# Reading Mutations in a Nanobody Against PTS Sugar Transporter Subunit IIA

The target is the bacterial PTS sugar transporter subunit IIA, and the binder is a nanobody.

Target sequence: CEQGNEEVAFDEDDGIEEILSPIEGLQIELSEVEDEVFASGTIGNGMAIIPSKGEVVSPVNGTITTIFPTKHAIGITSDKGVEILIHVGLNTTMLDGKYYTTHMNAGDKVKKGDRIVSFDKDKIEGEGYSIVTPIILTNTNDL
Starting nanobody: QVQLQESGGGLVQPGGSLRLSCAASGTISSFNNEGWYRQAPGKERELVASIFLGVLKEYAESVEGRFTISRDNVKNTLYLQMNSLKPEDTAMYYCRDLGTDSWGQGTQVTVSS

Modelled complex:
């Protein structure tokens, strides 16, 4: 069953910022992620997606803070200053950019829904990696 | 524009241990992701360990269970503890700040039978 991108609400220090889900798929709680560091909330609050499609779009209007050279992780700062991390897959740093394609660059301004990174979910899974994708608010307590 | 400097390499016997350090200075990304790469003679550089935000650790299969990556956030220093070293681990080891795509100059590890 395919699910589209839906807006989700996160609390922040000066109000609620609505965030589009950056990946089509099944939303799960972070506590369900098969990685203790993500599941414990050590990195921050958020959710995870089990992707149905290999496309990452911007969840907010803002600026791309970073796209890692390994291409699997994207940091975005919203116009309100909320920092959002999208980490495509578990242990996928070790792919060192294989099966990921960037469409934008760090420093680029984005609107909700702008395509940022594509990934080949079947090939990533075929090499034994999980494509479960944590989406973390990394600095809401600092704002 | 992070500046990275590795240290702690050297000559070690098979089965021995070494601890590499990578001191960082300059601008640090808020999405901190760091790794250790190695390059043996005649081979391509390969990622052997990474750490994300100081806590999420990932390892290449060839080193899992033997190497441990860690970070001291106060000292802004990345470490690689290498145990049960094998001749195949002989390489130049580099740290990389994956957030800024910055590299250190490297430190040589030689495991001599």
């Amino acid at each position: 069953c395919e699910q589209g991108n839906e807006e989700v609400a996160f609390d922040e220090d000066d109000g609620i910022e609505e965030i589009l889900s950056p990946i089509e798929g099944l939303q799960i709680e972070l506590s369900e992620v098969e990685d203790e560091v993500f599941a414990s909330g050590t990195i921050g609050n958020g959710m995870a997606i089990i992707p149905s499609k290999g496309e990452v779009v911007s969840p907010v209007n803002g600026t791309i803070t970073t796209i890692f050279p390994t291409k699997h992780a994207i940091g975005i700062t919203s116009d309100k200053g909320v920092e959002i991390l999208i980490h495509v897959g578990l242990n996928t740093t070790m792919l060192d950019g294989k099966y990921y394609t960037t469409h934008m660059n760090a420093g680029d301004k984005v609107k909700k829904g702008d395509r940022i990174v594509s990934f080949d979910k079947d090939k990533i899974e075929g090499e034994g990696y999980s494509i479960v994708t944590p989406i973390i608010l990394t600095n809401t307590n600092d704002l | 524009q992070v500046q990275l400097q590795e240290s702690g390499g050297g000559l070690v016997q098979p089965g021995g241990s070494l601890r590499l350090s990578c001191a960082a200075s300059g601008t640090i990304s808020s999405f901190n992701n760091e790794g250790w790469y190695r390059q043996a003679p005649g081979k391509e550089r390969e990622l052997v360990a990474s750490i994300f935000l100081g806590v999420l650790k990932e390892y290449a299969e060839s080193v899992e269970g033997r190497f441990t990556i860690s970070r001291d956030n106060v000292k802004n220093t990345l470490y690689l503890q290498m145990n049960s070293l094998k001749p195949e681990d002989t390489a130049m080891y580099y740290c990389r700040d994956l957030g800024t795509d910055s590299w250190g100059q490297g430190t040589q590890v030689t495991v001599s039978s």

All structures and binding effects in these notes are computed estimates, not measurements, and only experiments could confirm them.

## Mutant 1: F31G and F52N

Residue numbers simply count along each chain as shown. F31 sits in CDR1 of the nanobody and touches the target's T65, T66, F68, G75, E83, I84, L85 and T138. F52, in CDR2, rests against I43, F68 and L85. The mutations replace one aromatic ring with no side chain at all and the other with a small polar amide.

The pair is predicted to weaken binding, so the working design stays as it is. The model gives no reliable contacts for either new residue. Losing two large hydrophobic side chains from a partly greasy surface is a likely cause, but the two effects cannot be separated.

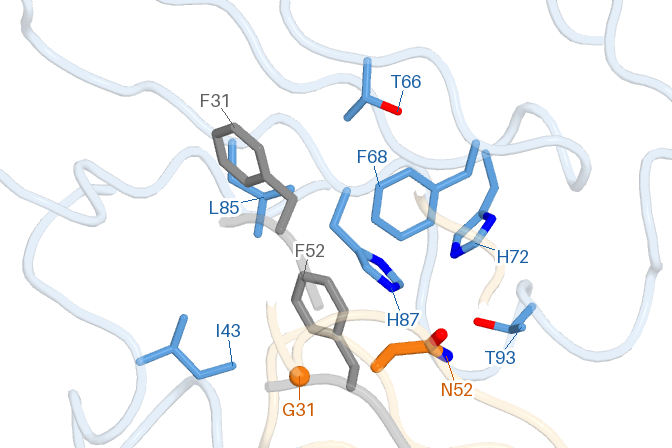
Close-up of F31G and F52N laid onto the earlier design's pose, with old side chains in gray, new ones in orange and target residues, including F68, L85 and I43, in blue. Dashes in these pictures mark polar contacts in a single prediction; the text counts only contacts that most of the models share.

## Mutant 2: E58N

E58 lies in CDR2. In the working design it hydrogen-bonds to the backbone of the target's N91 and to T93, and it also lies against N91. The mutation swaps a negatively charged side chain for a shorter, neutral one.

This mutant brings a predicted loss and is set aside. No dependable placement emerges for N58. Asparagine can still hydrogen-bond, so the likely problem is its shorter reach, its missing charge, or both.

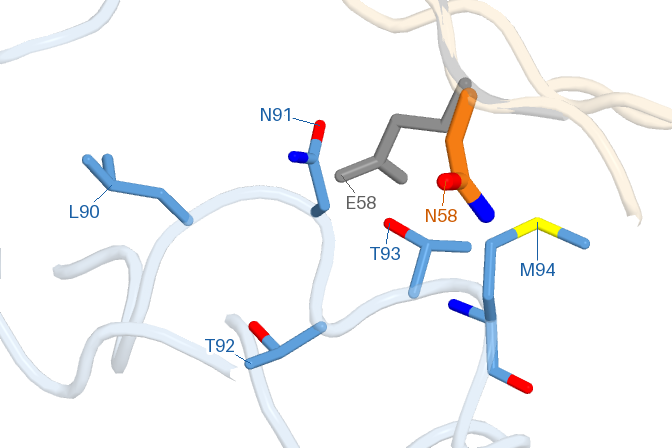
Close-up of E58N laid onto the earlier design's pose, with target residues N91, T93 and M94 among those drawn.

## Mutant 3: S30H and L56R

S30, in CDR1, hydrogen-bonds to the target's E83. L56, in CDR2, touches V37 and F38 on a target helix. Here a small polar residue becomes a histidine and a greasy one becomes a long, positively charged arginine.

The pair is predicted to be neutral, and the working design is unchanged. H30 keeps the hydrogen bond to E83 and adds contact with it. R56 still touches V37 and F38 while gaining a salt bridge with D35 and a hydrogen bond to N91. Nearby, F31 loses T65 and V55 loses T42, which may offset part of what is gained.

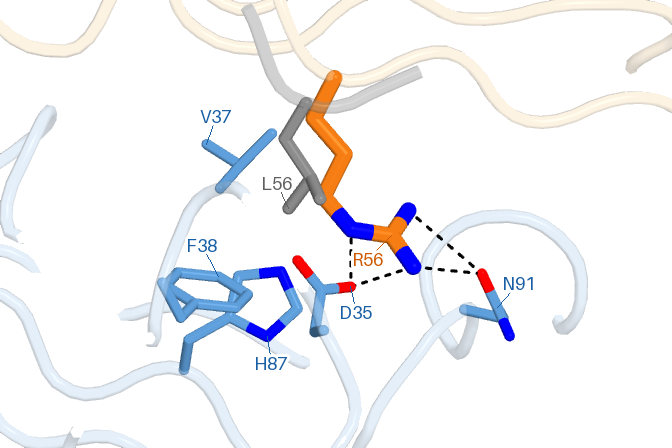
Close-up of L56R, with target residues D35, V37, F38 and N91 among those drawn.

## Mutant 4: L56F

The same CDR2 leucine, still touching V37 and F38, now becomes phenylalanine. The side chain stays hydrophobic but becomes bulkier and aromatic.

Computed binding goes down, and L56 remains in the working design. The new ring has no trustworthy contacts in the model. Since hydrophobic character is kept, the extra bulk is the likelier difficulty.

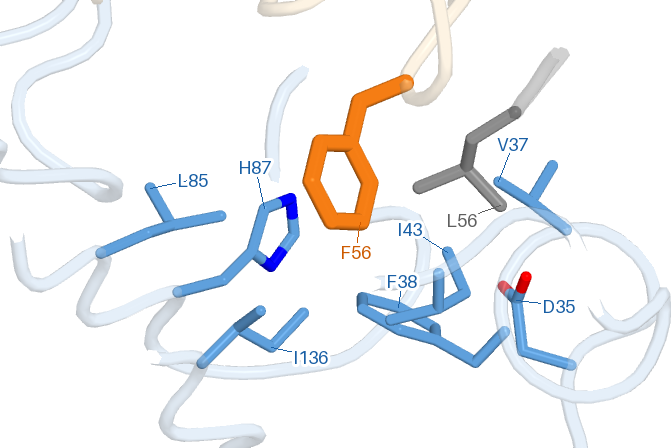
Close-up of L56F, with target residues V37, F38 and I43 among those drawn.

## Mutant 5: F31E and F52L

Both aromatic residues from the first mutant change again. F31 still has its broad set of contacts, from T65 to T138, and F52 still meets I43, F68 and L85. This time F31 becomes a charged glutamate, and F52 becomes a smaller hydrophobic leucine.

The predicted effect is close to nil, so neither mutation is carried forward. E31 keeps only a hydrogen bond to T66, and L52 keeps only F68. So many contacts disappear that a loss might be expected, and the contacts do not explain why none is predicted.

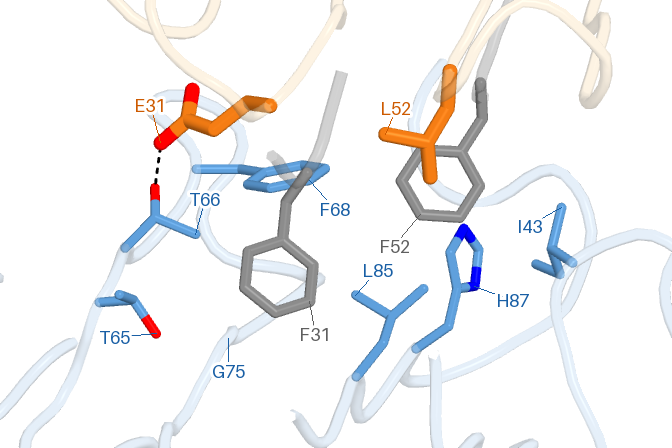
Close-up of F31E and F52L, with target residues T66, F68 and L85 among those drawn.

## Mutant 6: E34M

E34 is in CDR1 but has no steady contact with the target. The mutation trades a negative charge for a flexible hydrophobic side chain.

E34M is predicted to strengthen binding and joins the working design. M34 does not touch the target steadily either. The changes appear elsewhere: L47 now meets D96 and F52 meets A73, while F31 loses T65, T66 and G75. An indirect effect through the nanobody's own packing is possible, but the contacts do not prove it.

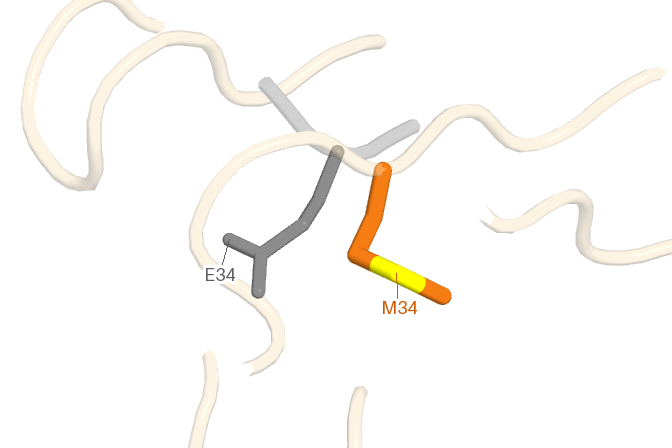
Close-up of E34M, with no target residue close enough to be drawn.

## Mutant 7: L56K

In the updated working design, L56 touches V37, F38 and I43. Lysine brings a positive charge on a long, flexible chain.

The mutation is predicted to be neutral, and leucine stays. K56 forms a salt bridge with D35, hydrogen-bonds to N91 and keeps V37 and F38. F52 gains I43, but L47 loses D96, V55 loses V37 and L98 loses P69. As with arginine here, a new charge pair seems to be balanced by losses around it.

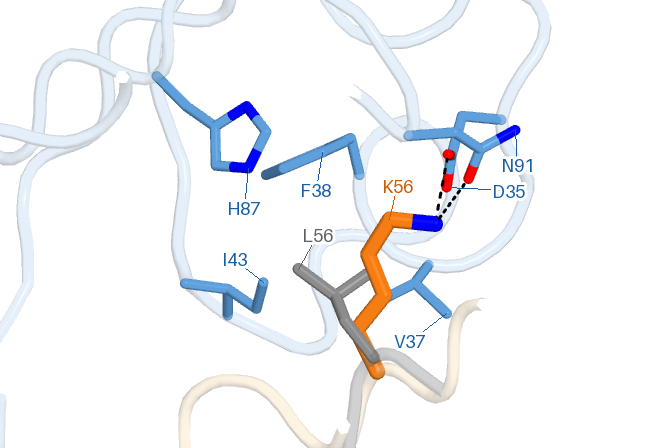
Close-up of L56K, with target residues D35, V37, F38 and N91 among those drawn.

## Mutant 8: L53N and K57T

L53, in CDR2, touches the target's I43 and L85. Its neighbor K57 has no steady target contact. The mutations put a polar amide at 53 and a smaller, uncharged residue at 57.

Together they bring a large predicted loss, and the working design keeps both original residues. Neither replacement is placed reliably. A polar side chain facing isoleucine and leucine is a plausible culprit, though K57T could also contribute.

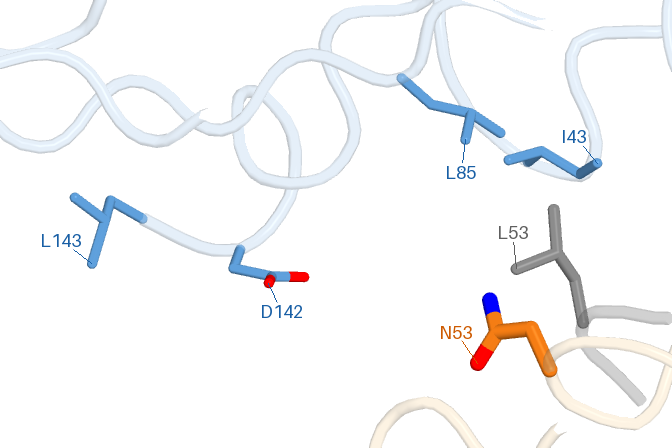
Close-up of L53N, with target residues I43 and L85 among those drawn.

## Mutant 9: F52W and E58R

F52 now touches F68, H72, A73 and H87. E58 touches N91 and M94 and hydrogen-bonds to T93, including its backbone. Tryptophan enlarges the aromatic group at 52, and arginine reverses the charge at 58.

The pair is predicted to destabilize the complex strongly, and it is not kept. The model settles on no clear contacts for either residue. The charge reversal at 58 may matter, but the added bulk at 52 could be just as important.

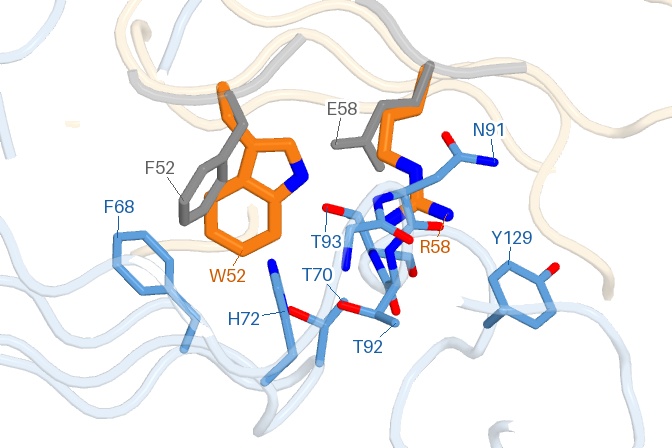
Close-up of F52W and E58R laid onto the earlier design's pose, with target residues F68, H72, N91 and T93 among those drawn.

## Mutant 10: E58S

Now E58 changes alone, with the same contacts to N91, T93 and M94 at stake. Serine is polar but much smaller, and it carries no charge.

E58S is predicted to be strongly deleterious, so glutamate remains. S58 has no dependable contacts. Serine is probably too short to replace the interactions glutamate makes, and the lost charge may add to the cost.

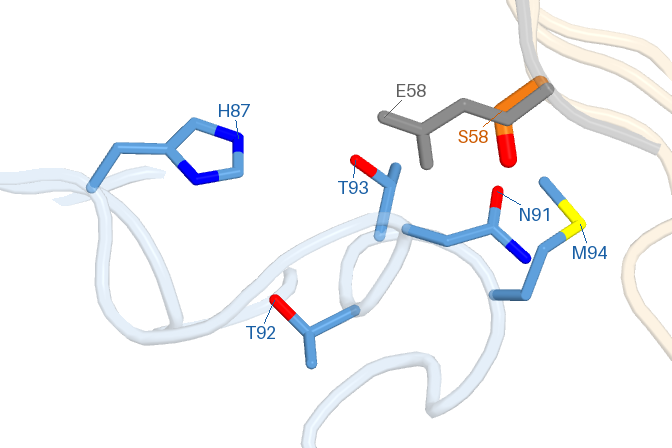
Close-up of E58S laid onto the earlier design's pose, with target residues N91, T93 and M94 among those drawn.

## Mutant 11: F31L

In the current working design, F31 no longer has a steady target contact. The mutation replaces its aromatic ring with a smaller hydrophobic side chain.

Computed binding goes up, and F31L is carried forward alongside E34M. L31 makes no steady contact with the target either. The contacts therefore give no explanation for this predicted gain.

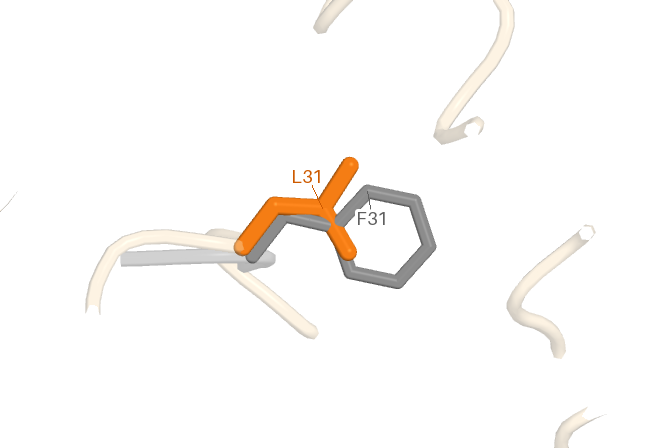
Close-up of F31L, with no target residue close enough to be drawn.

## Mutant 12: L56F

This mutation returns in a new background that carries E34M and F31L. L56 touches V37, F38 and I43, and phenylalanine would again put a larger ring there.

The result is a large predicted loss, and leucine is retained. F56 again lacks a reliable set of contacts. Bulk remains the simplest explanation, because the two residues are both hydrophobic.

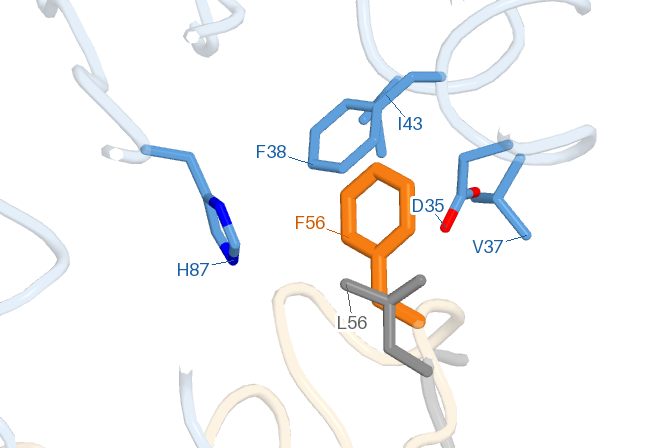
Close-up of L56F, with target residues V37, F38 and I43 among those drawn.

## Mutant 13: S30Q and L53I

S30 has no steady target contact in this background, while L53 touches I43 and L85. Glutamine lengthens the polar side chain at 30. Isoleucine keeps the hydrophobic character at 53 but changes its shape.

The pair is predicted to weaken binding and is left out. Q30 gains no steady contact, and I53 keeps I43 but loses L85. That lost contact may contribute, although the pair does not isolate it.

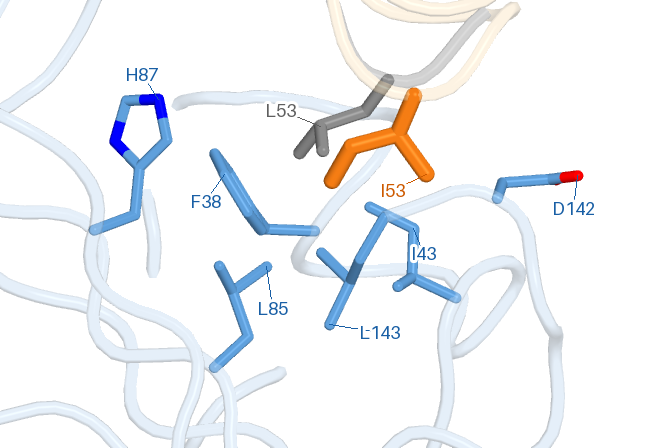
Close-up of L53I, with target residues I43 and L85 among those drawn.

## Mutant 14: E58D and R96K

E58 touches N91 and M94 and hydrogen-bonds to the backbone of T93. R96, in CDR3, touches P69 and forms a salt bridge with D96. Both mutations preserve charge: aspartate is a shorter acid, and lysine is a different base.

Even so, a large loss is predicted, and neither mutation is adopted. Both new side chains lack dependable contacts. Charge alone appears insufficient, but the pair cannot show which position matters more.

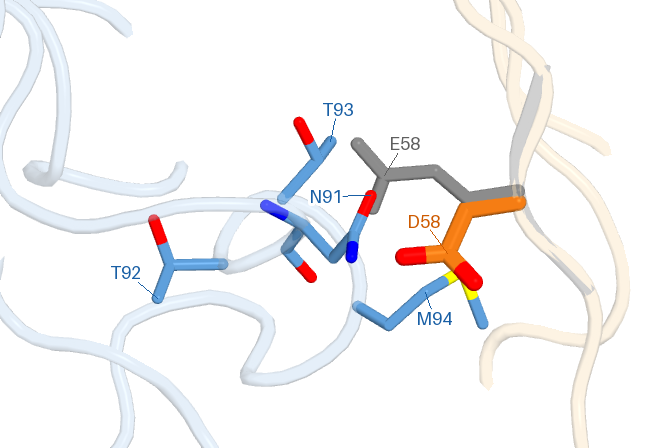
Close-up of E58D laid onto the earlier design's pose, with target residues N91, T93 and M94 among those drawn.

## Mutant 15: L98I

L98, in CDR3, touches the target's P69. Isoleucine has the same number of carbons, so this mutation mainly tests side-chain shape.

It is predicted to weaken binding severely, and L98 stays. The model finds no clear contacts for I98. With size and hydrophobicity nearly unchanged, the different branching is the likely cause.

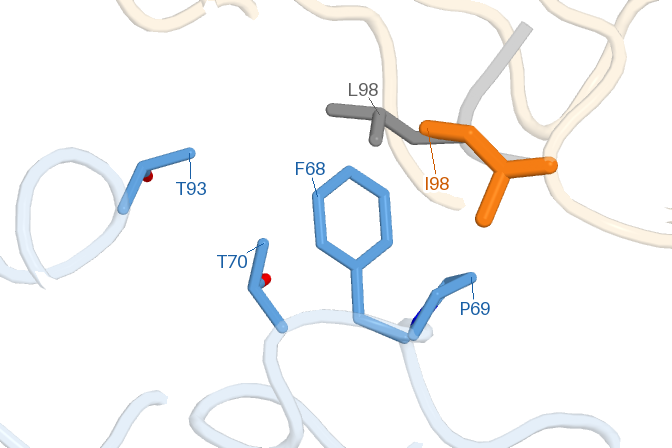
Close-up of L98I, with target residues F68, P69 and T70 among those drawn.

## Mutant 16: S30R and G99T

S30 still has no steady target contact, and G99, in CDR3, only grazes F68. Arginine adds length and positive charge at 30, while threonine adds a small side chain at 99.

The pair is predicted to be beneficial, and both mutations enter the working design. R30 forms a salt bridge with D142 and hydrogen-bonds to the backbone of N141. T99 makes only slight contact with F68 and L143. The new charge pair is a plausible source of the gain, but G99T was not tested apart from it.

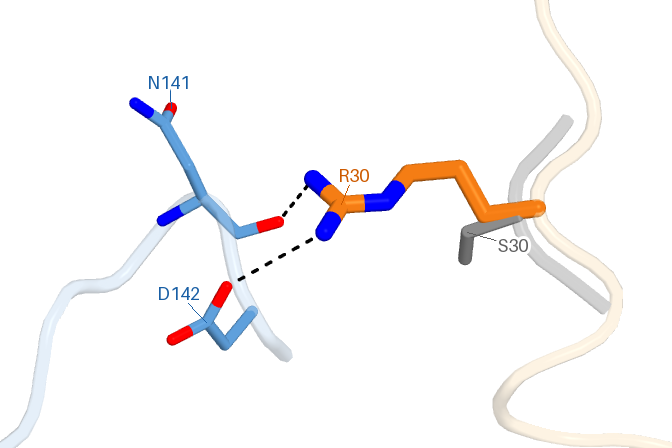
Close-up of S30R, with target residues N141 and D142 drawn.

## The Best Design

The best design is the last working design, which carries S30R, F31L, E34M and G99T. Its predicted binding is far better than that of the start.

Final nanobody: QVQLQESGGGLVQPGGSLRLSCAASGTISRLNNMGWYRQAPGKERELVASIFLGVLKEYAESVEGRFTISRDNVKNTLYLQMNSLKPEDTAMYYCRDLTTDSWGQGTQVTVSS

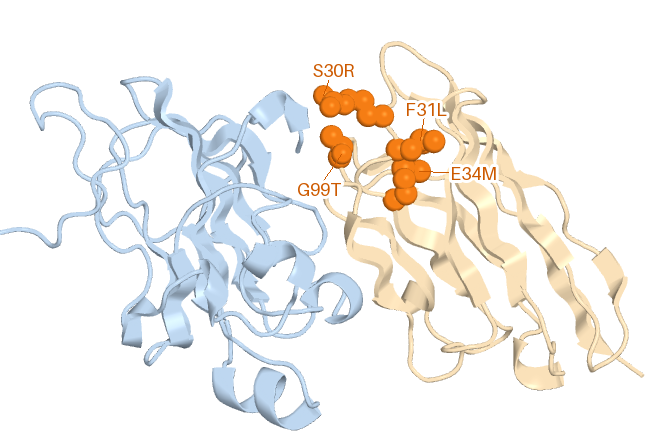
The whole final complex, with the target in pale blue, the binder in pale orange and the side chains that differ from the start as orange spheres.

## What This Target Wants From a Binder

The predictions favor keeping glutamate at position 58, facing N91, T93 and M94. Asparagine and serine each lose alone, and aspartate and arginine lose in pairs, so both length and negative charge seem to matter.

CDR2 also supplies a hydrophobic patch. Leucine at 53 suits I43 and L85, though both alternatives there were tested only in pairs. Leucine at 56 suits V37 and F38. Arginine or lysine can reach D35 from position 56 with little predicted change, while phenylalanine is best avoided. At 52, phenylalanine is the safe choice, since no replacement improves the prediction, but every one came with a second mutation.

In CDR3, the predictions favor leucine at 98, against P69, and advise against isoleucine. Keeping arginine at 96, where it pairs with D96, is prudent but less certain, because lysine was tried only together with E58D.

In CDR1, a long positive side chain at 30 looks promising near D142, with the credit still shared with G99T. Leucine at 31 and methionine at 34 are also favored, even though neither touches the target steadily. Contacts are a useful guide here, but they do not account for every predicted gain.